Side-chain swaps in a minibinder against a surface-adhesin protein E-like domain

The surface this binder covered was an exposed strand, the loops at either end of it, a neighbouring stretch of loop and strand, and a short helix bearing a phenylalanine. It belongs to a surface-adhesin protein E-like domain-containing protein from Chromobacteriaceae. Every structure here was modelled, and every gain, loss or tie was estimated by computation rather than measured.

Target sequence: MKTRISLLLALLSLPAMAAEPDWGVYQQGSALELAMDRNSIWVEKDGLVHFVNQERFSERQYDKATDIKYFIRRTSGYASCSKQQYTFVGFEYADKRGRQLYSTMFPVQRFAWKWQSVEQGSVADTMLQVVCYLAKSAPHKKPE

Starting binder, 88 residues: GPSREEIREAIDYALEQAEEAIARALAALRAAARARGDDDDDDDDDDEGRFVVEPSLEVDDEGVTLSIRVSNVDTGDEIEPVIRVSLQ

Predicted starting complex, target first:
């Protein structure tokens, strides 16, 4: 009883901490660096793959809708490796030091997701190839 | 009851209406921060303030309700606009 209570209290008292991102740069251009958070890759029961993509811009960007200036956009989404499609389900903006300025996740159920196909050789195709490679070679356990 | 296509269209419409509601909420939170003198735009480094937008979607036979909690992390202020789209 006492040992189990202490273990439960320790587990319950642990702060909810996000895993540190593990950015792997997969494309570098003069205007834009693309990276994938390797710690964000997990495979759902139906085979869809979760991912978080990061766009680091060399020049300040502006989102008129939120009136936010940013250098980094991180976009979370799901990929279908079998269908070669992806969808985005949330995003955040960050300053040039990576400090989060804005974040949101759309609470949209799967049936309402808007899937996008990739054109062979496009930037989105490269992103999808990276996601699907990581899902096969180094998937993580889904948090929670 | 409503079809999946009707629900999808209502969700899309709610999300489209949400953009302006979020923009107004952010503007109000920025104005409140300036009134406090805490996280104010006079400090013109890259410090835009920090915001979290937490939408919550409920779907029932009568419609779609989108509640959006818009929070300023630095001040603790928040505003929660609500968008209702009828399916009846």
């Amino acid at each position: 009883m006492k040992t189990r209570i202490s273990l439960l209290l320790a587990l319950l008292s642990l702060p909810a901490m996000a895993a540190e991102p593990d950015w792997g740069v997969y494309q570098q251009g003069s205007a834009l660096e693309l990276a994938m958070d390797r710690n964000s890759i997990w495979v759902e029961k139906d085979g869809l793959v979760h991912f978080v993509n990061q766009e680091r811009f060399s020049e300040r960007q502006y989102d008129k809708a939120t009136d936010i200036k940013y250098f980094i956009r991180r976009t979370s989404g799901y990929a279908s490796c079998s269908k070669q499609q992806y969808t985005f389900v949330g995003f955040e903006y960050a300053d040039k030091r990576g400090r989060q300025l804005y974040s949101t996740m759309f609470p949209v159920q799967r049936f309402a997701w808007k899937w996008q196909s990739v054109e062979q050789g496009s930037v989105a195709d490269t992103m999808l190839q990276v996601v699907c490679y990581l899902a096969k070679s180094a998937p993580h356990k889904k948090p929670e | 009851g409503p079809s999946r296509e009707e629900i999808r269209e209502a969700i899309d419409y709610a999300l489209e209406q949400a953009e302006e509601a979020i923009a107004r909420a952010l503007a109000a939170l920025r104005a409140a921060a300036r009134a406090r003198g805490d996280d104010d735009d006079d400090d013109d480094d890259d410090d835009e303030g920090r915001f979290v937008v937490e939408p919550s979607l409920e779907v029932d036979d009568e419609g779609v309700t989108l509640s959006i909690r818009v929070s300023n992390v630095d001040t603790g202020d928040e505003i929660e606009p609500v968008i209702r789209v009828s399916l009846q």

At the start, the binder's first strand paired with the target's strand through backbone hydrogen bonds from binder Phe51 and Val53. Its long first helix reached from target Phe111, Ala112 and Lys114 to Thr66 and Asp67, and an acidic loop met target Arg60 and Arg99. Each round was built on the best design so far, which I call the baseline, and compared with it. All swaps were in the binder.

Round 1 tried Leu57Phe, which scored about level with the baseline and was not kept. In the first strand, leucine had rested on target Pro107, whereas the larger ring lay against Val108. Binder Pro55 picked up target Phe106, and binder Asp46 lost its salt bridge to target Arg60. This looked like an even trade of contacts.

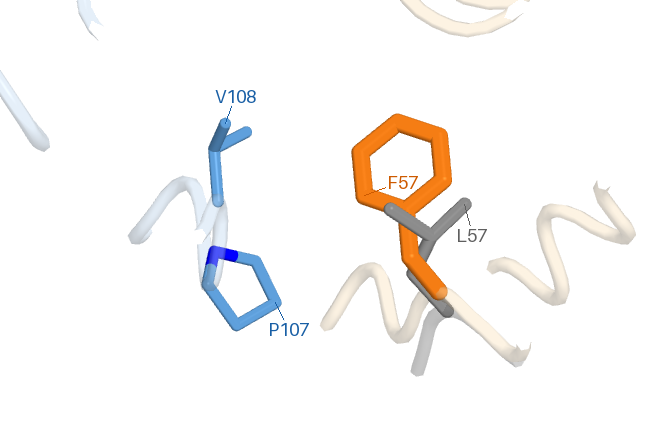
Leu57Phe near target Pro107 and Val108, with the old side chain in gray, the new one in orange and target residues in blue. Only one of the repeated predictions is pictured each time, with dashes for its possible hydrogen bonds; only those that persist from model to model count as bonds in the text.

In round 2, Asp47Glu made no real difference. The loop aspartate had formed a salt bridge with target Arg99, but the longer glutamate found no lasting partner, and the bridge from binder Asp46 to target Arg60 disappeared too. Neither ion pair seemed essential, perhaps because exposed charges are already well served by water.

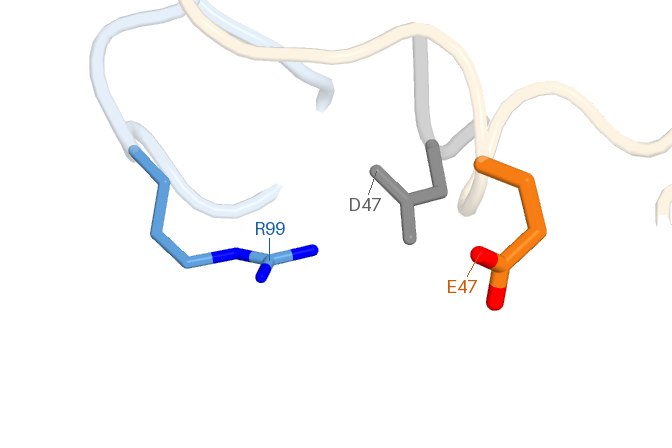
Asp47Glu beside target Arg99.

Gly49Glu, in round 3, also tied with the baseline. This loop position only grazed target Leu101 with either residue, so the added acid had little to work with. Binder Asp46 again let go of target Arg60.

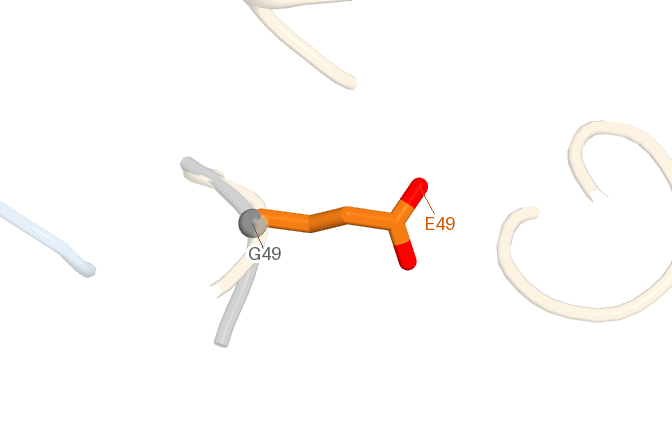
Gly49Glu, with no target residue close enough to be drawn.

Round 4 brought Leu57Met, which scored above the baseline and replaced it. Methionine sat on target Pro107 as leucine had, but three contacts appeared elsewhere. Binder Arg8 hydrogen bonded to the backbone of target Ala112, binder Arg50 leaned on target Gln100, and binder Leu66 reached target Pro107. A flexible, unbranched side chain may have let the surfaces settle together in a way that leucine and phenylalanine did not.

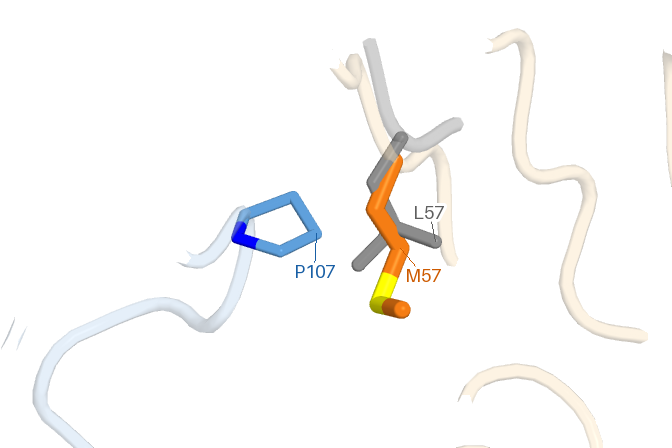
Leu57Met next to target Pro107.

With Ile7Met in round 5, the design stayed about even. The helix isoleucine had touched target Phe111, while methionine made no consistent contact, and binder Arg8 lost its hydrogen bond to target Ala112. Both interactions were apparently dispensable here.

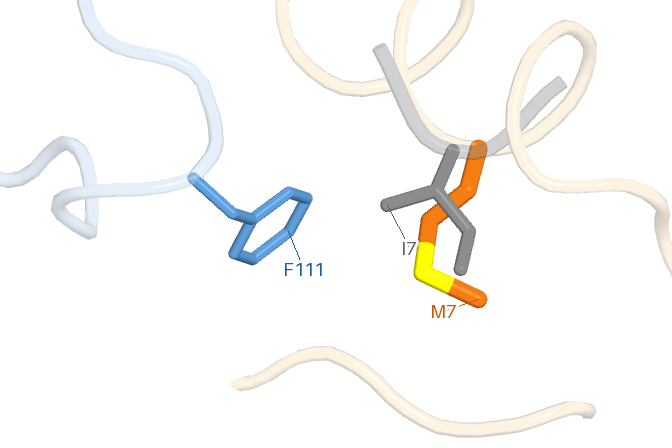
Ile7Met near target Phe111.

Round 6 combined Arg4Ile with Leu66Arg and scored far below the baseline. Binder Arg4, in the helix, had only brushed target Phe111, and binder Leu66, in the second strand, had lain against target Pro107. The variant could not be placed reliably on the target. A charge at that nonpolar contact is a plausible cause, but the two swaps were not tested apart.

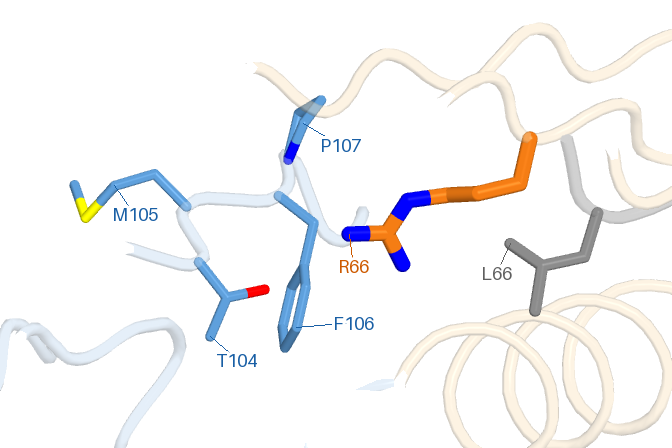
Leu66Arg with target Thr104, Met105, Phe106 and Pro107.

Phe51Leu, the swap in round 7, landed far below the baseline. This strand position kept its backbone hydrogen bonds to target Leu101 and Ser103, but neighbouring binder Arg50 came away from target Arg99 and Leu101. The aromatic ring may have helped hold this end of the strand in shape. Intact backbone pairing was not enough to preserve the result.

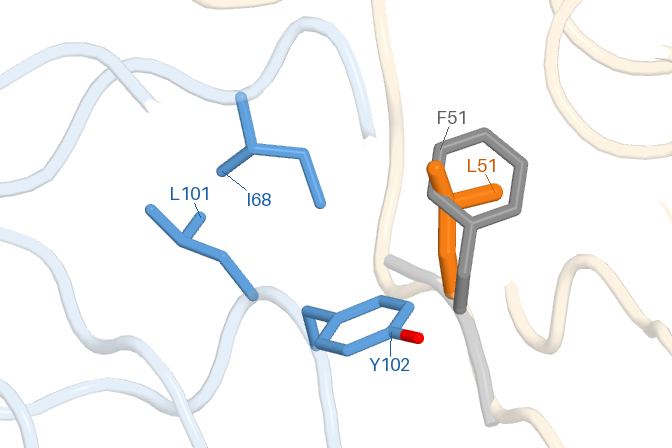
Phe51Leu with target Ile68, Leu101 and Tyr102.

In round 8, Val53Ile dropped the design far below the baseline. Valine had nestled against target Tyr102 and Thr104 while its backbone bonded to Ser103 and Thr104. With isoleucine there was no trustworthy model of the complex. Both residues suit a strand, so the likely problem was one extra carbon in a space with no room for it.

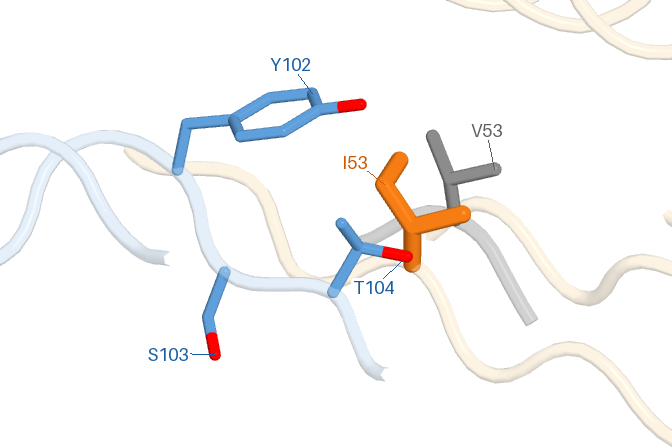
Val53Ile with target Tyr102, Ser103 and Thr104.

Round 9 tested Arg8Leu, which scored above the baseline and was carried forward alongside Met57. The helix arginine had touched target Ala112 and hydrogen bonded to its backbone. Leucine gave up that bond but lay against both Phe111 and Ala112. Binder Ile11 also reached target Phe111, and binder Arg4 bonded to its backbone. A compact hydrophobic side chain probably suited this nonpolar patch better than a long charged one.

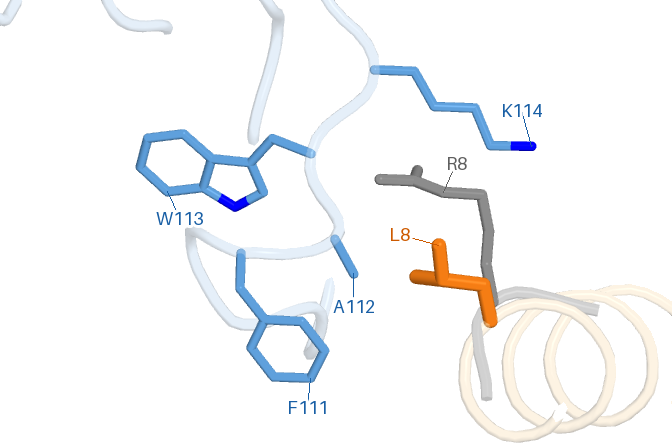
Arg8Leu with target Phe111, Ala112, Trp113 and Lys114.

Arg30Tyr followed in round 10 and scored far below the baseline. Further along the helix, arginine had rested on target Asp67 and hydrogen bonded to the backbone of Thr66 and Asp67. Tyrosine only skimmed those two and Ile68. Arginine can offer several hydrogen bonds to backbone carbonyls, which a rigid ring with one hydroxyl presumably could not replace.

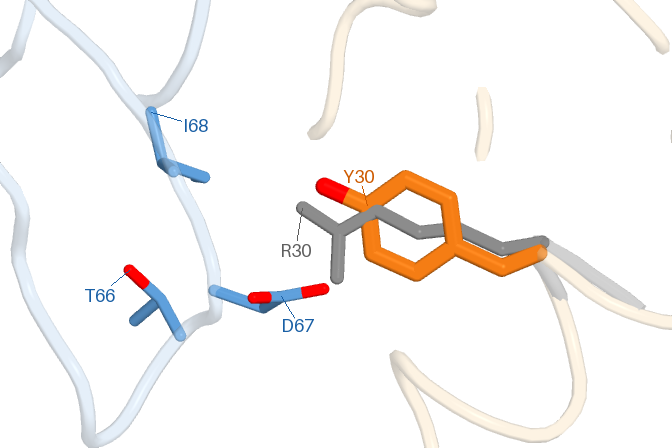
Arg30Tyr with target Thr66, Asp67 and Ile68, the old binder laid onto the new pose.

Round 11 was Leu26Ile, and it came in below the baseline. Leucine had contacted target Thr66. Isoleucine kept that contact and added Tyr102, while binder Arg30 gained a salt bridge to target Asp67. These gains do not explain the decline, though isoleucine's branching near the backbone is generally less comfortable in a helix.

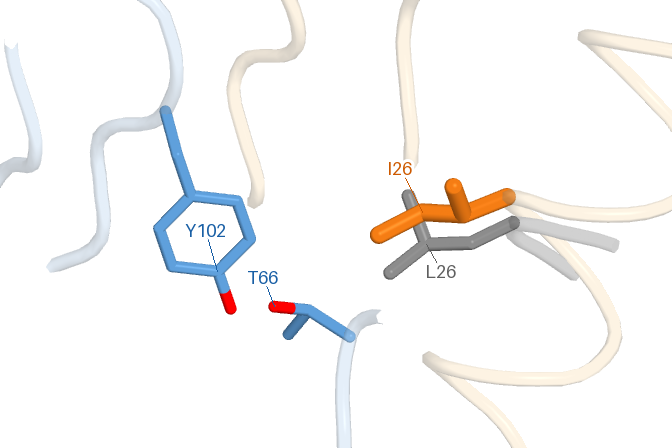
Leu26Ile with target Thr66 and Tyr102.

Round 12 paired Arg50Glu with Leu66Glu, and the result fell far below the baseline. Binder Arg50, in the first strand, had lain along target Arg99, Gln100 and Leu101 despite sharing Arg99's charge, and binder Leu66 had covered target Pro107. Reversing the charge at 50 might look attractive, but the variant had no dependable placement on the target. Neither swap can be blamed alone, although this was the second large drop involving a charge at binder position 66.

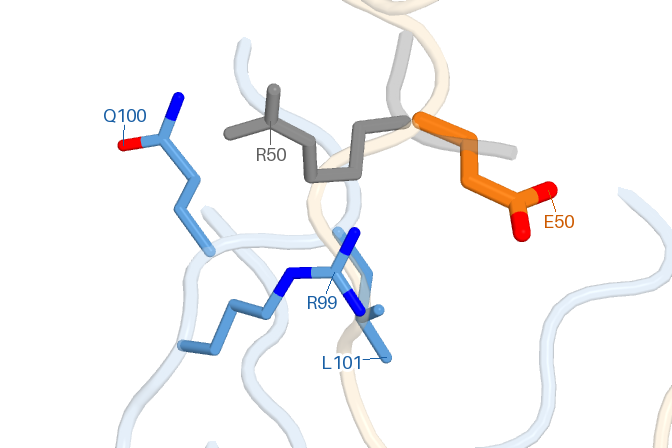
Arg50Glu with target Arg99, Gln100 and Leu101, the variant laid onto the earlier design's pose.

Glu48Gln and Pro55Gln went in together in round 13, scored above the baseline, and were both kept. In the loop, Glu48 had hardly reached target Asp67 and Lys69, whereas glutamine settled on Ile68 and hydrogen bonded to the backbone of Lys69. In the strand, Pro55 had touched target Met105 and Pro107, and glutamine retained Pro107 while hydrogen bonding to Thr104. Removing an acid near target Asp67 could have helped, as could replacing a proline, which fits strands poorly. The credit belongs to the pair.

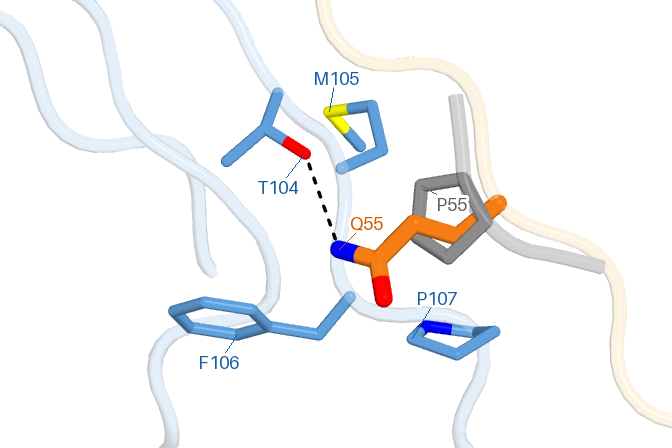
Pro55Gln with target Thr104, Met105, Phe106 and Pro107.

Round 14, Asp61Pro, left things about where they were. Neither residue made lasting contact with the target, and this binder loop apparently tolerated the stiffer backbone.

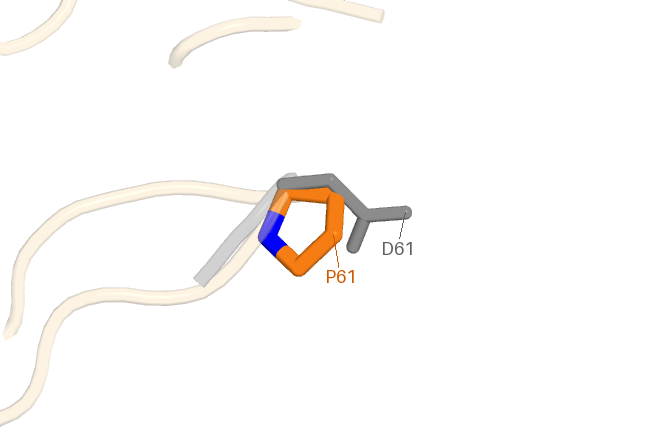
Asp61Pro, the old binder laid onto the new pose, with no target residue close enough to be drawn.

In round 15, Asp45Glu plus Val73Leu scored on a par with the baseline. Either acid at loop position 45 lay against target Arg60 and formed a salt bridge with it. In another loop, Leu73 just reached target Gln100, where valine had no steady partner, and binder Arg50 slipped off target Leu101. The preserved ion pair fits the neutral result.

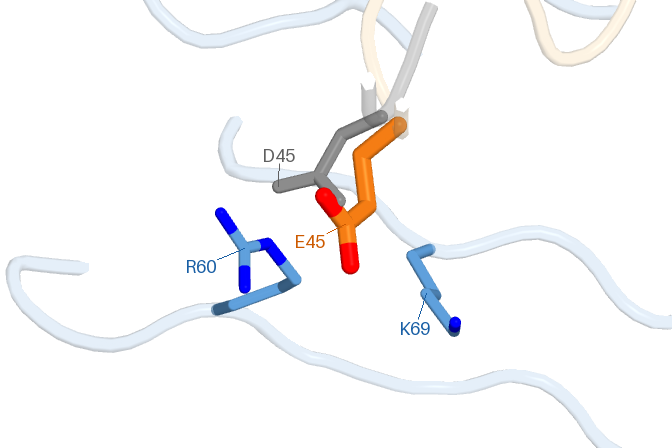
Asp45Glu with target Arg60 and Lys69.

Gly49Gln and Asp60Thr made up round 16, which was another draw. Loop position 49 still only grazed target Leu101, and binder strand position 60 stayed clear of the target. Binder Asp46 gained a hydrogen bond from its backbone to target Arg99, while binder Glu19 lost touch with target Ala65.

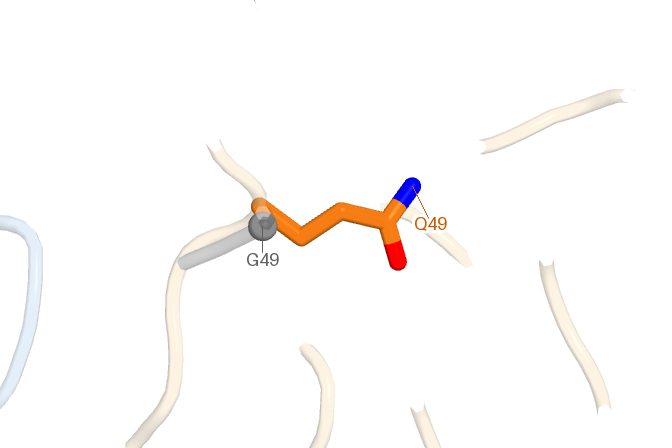
Gly49Gln, with no target residue close enough to be drawn.

Round 17 tried Leu66Ile and scored much the same as the baseline. Isoleucine covered target Pro107 just as leucine had. Set beside the two variants carrying a charge here, this suggests that nonpolar character mattered more than exact shape.

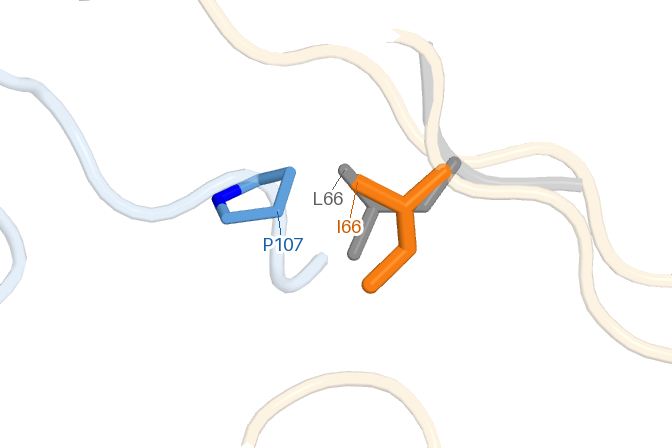
Leu66Ile next to target Pro107.

Val59Ile, in round 18, neither rose above nor fell below the baseline by any clear margin. The longer side chain reached from the first strand to target Phe111, which valine had not steadily touched. The binder's helix already covered that ring, so another contact may have added little.

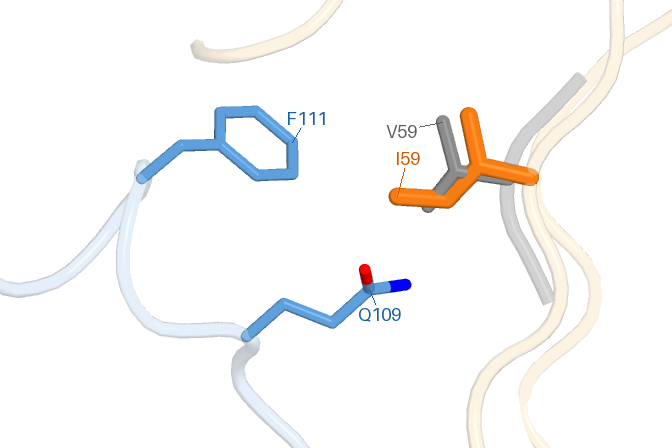
Val59Ile with target Gln109 and Phe111.

In round 19, Phe51Gln scored below the baseline. The backbone hydrogen bonds to target Leu101 and Ser103 survived, so the contacts do not account for the loss. Since nonpolar leucine had also lost ground here, the size or flat shape of the ring may have been what counted.

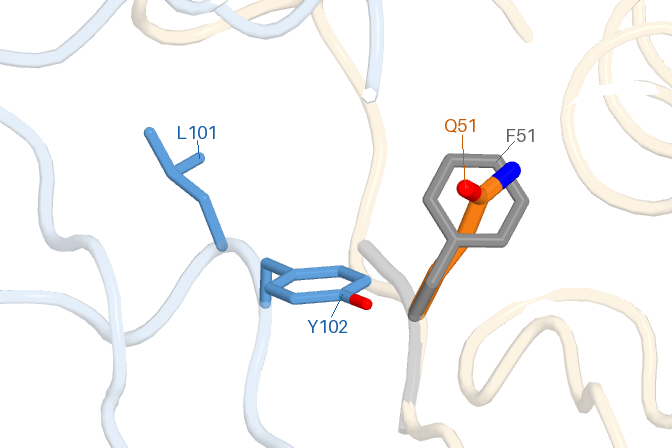
Phe51Gln with target Leu101 and Tyr102.

The best design overall was the one from round 13, carrying Arg8Leu, Glu48Gln, Pro55Gln and Leu57Met. It scored far above the starting binder, and its interface was predicted with confidence.

Final sequence: GPSREEILEAIDYALEQAEEAIARALAALRAAARARGDDDDDDDDDDQGRFVVEQSMEVDDEGVTLSIRVSNVDTGDEIEPVIRVSLQ

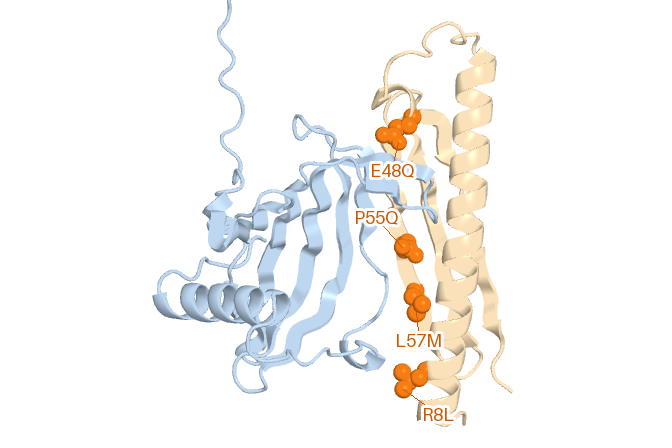
The whole final complex, with the target in pale blue, the binder in pale orange and the side chains that differ from the start as orange spheres.

For this target, the predictions favor a binder strand paired with target Leu101 through Thr104, with phenylalanine at binder position 51 and a small valine at 53. They also favor arginine at binder 30, bonding to the backbone of target Thr66 and Asp67, with leucine at 26 nearby. The target's nonpolar patches were best met with nonpolar side chains: Met57 and leucine or isoleucine at 66 over target Pro107, and Leu8 with Ile11 over target Ala112 and Phe111. Glutamines at binder 48 and 55 were favored as a pair, hydrogen bonding to target Lys69 and Thr104.

Around the rim, the final model had salt bridges from binder Asp12, Asp45 and Asp74 to target Lys114, Arg60 and Arg99 respectively, though swaps in the acidic loop that broke such bridges changed little. The predictions argue against enlarging binder Val53, removing the ring at 51, trading Arg30 for tyrosine or putting isoleucine at 26. A charge at binder 66 is probably also best avoided, although it was only ever tried together with another swap.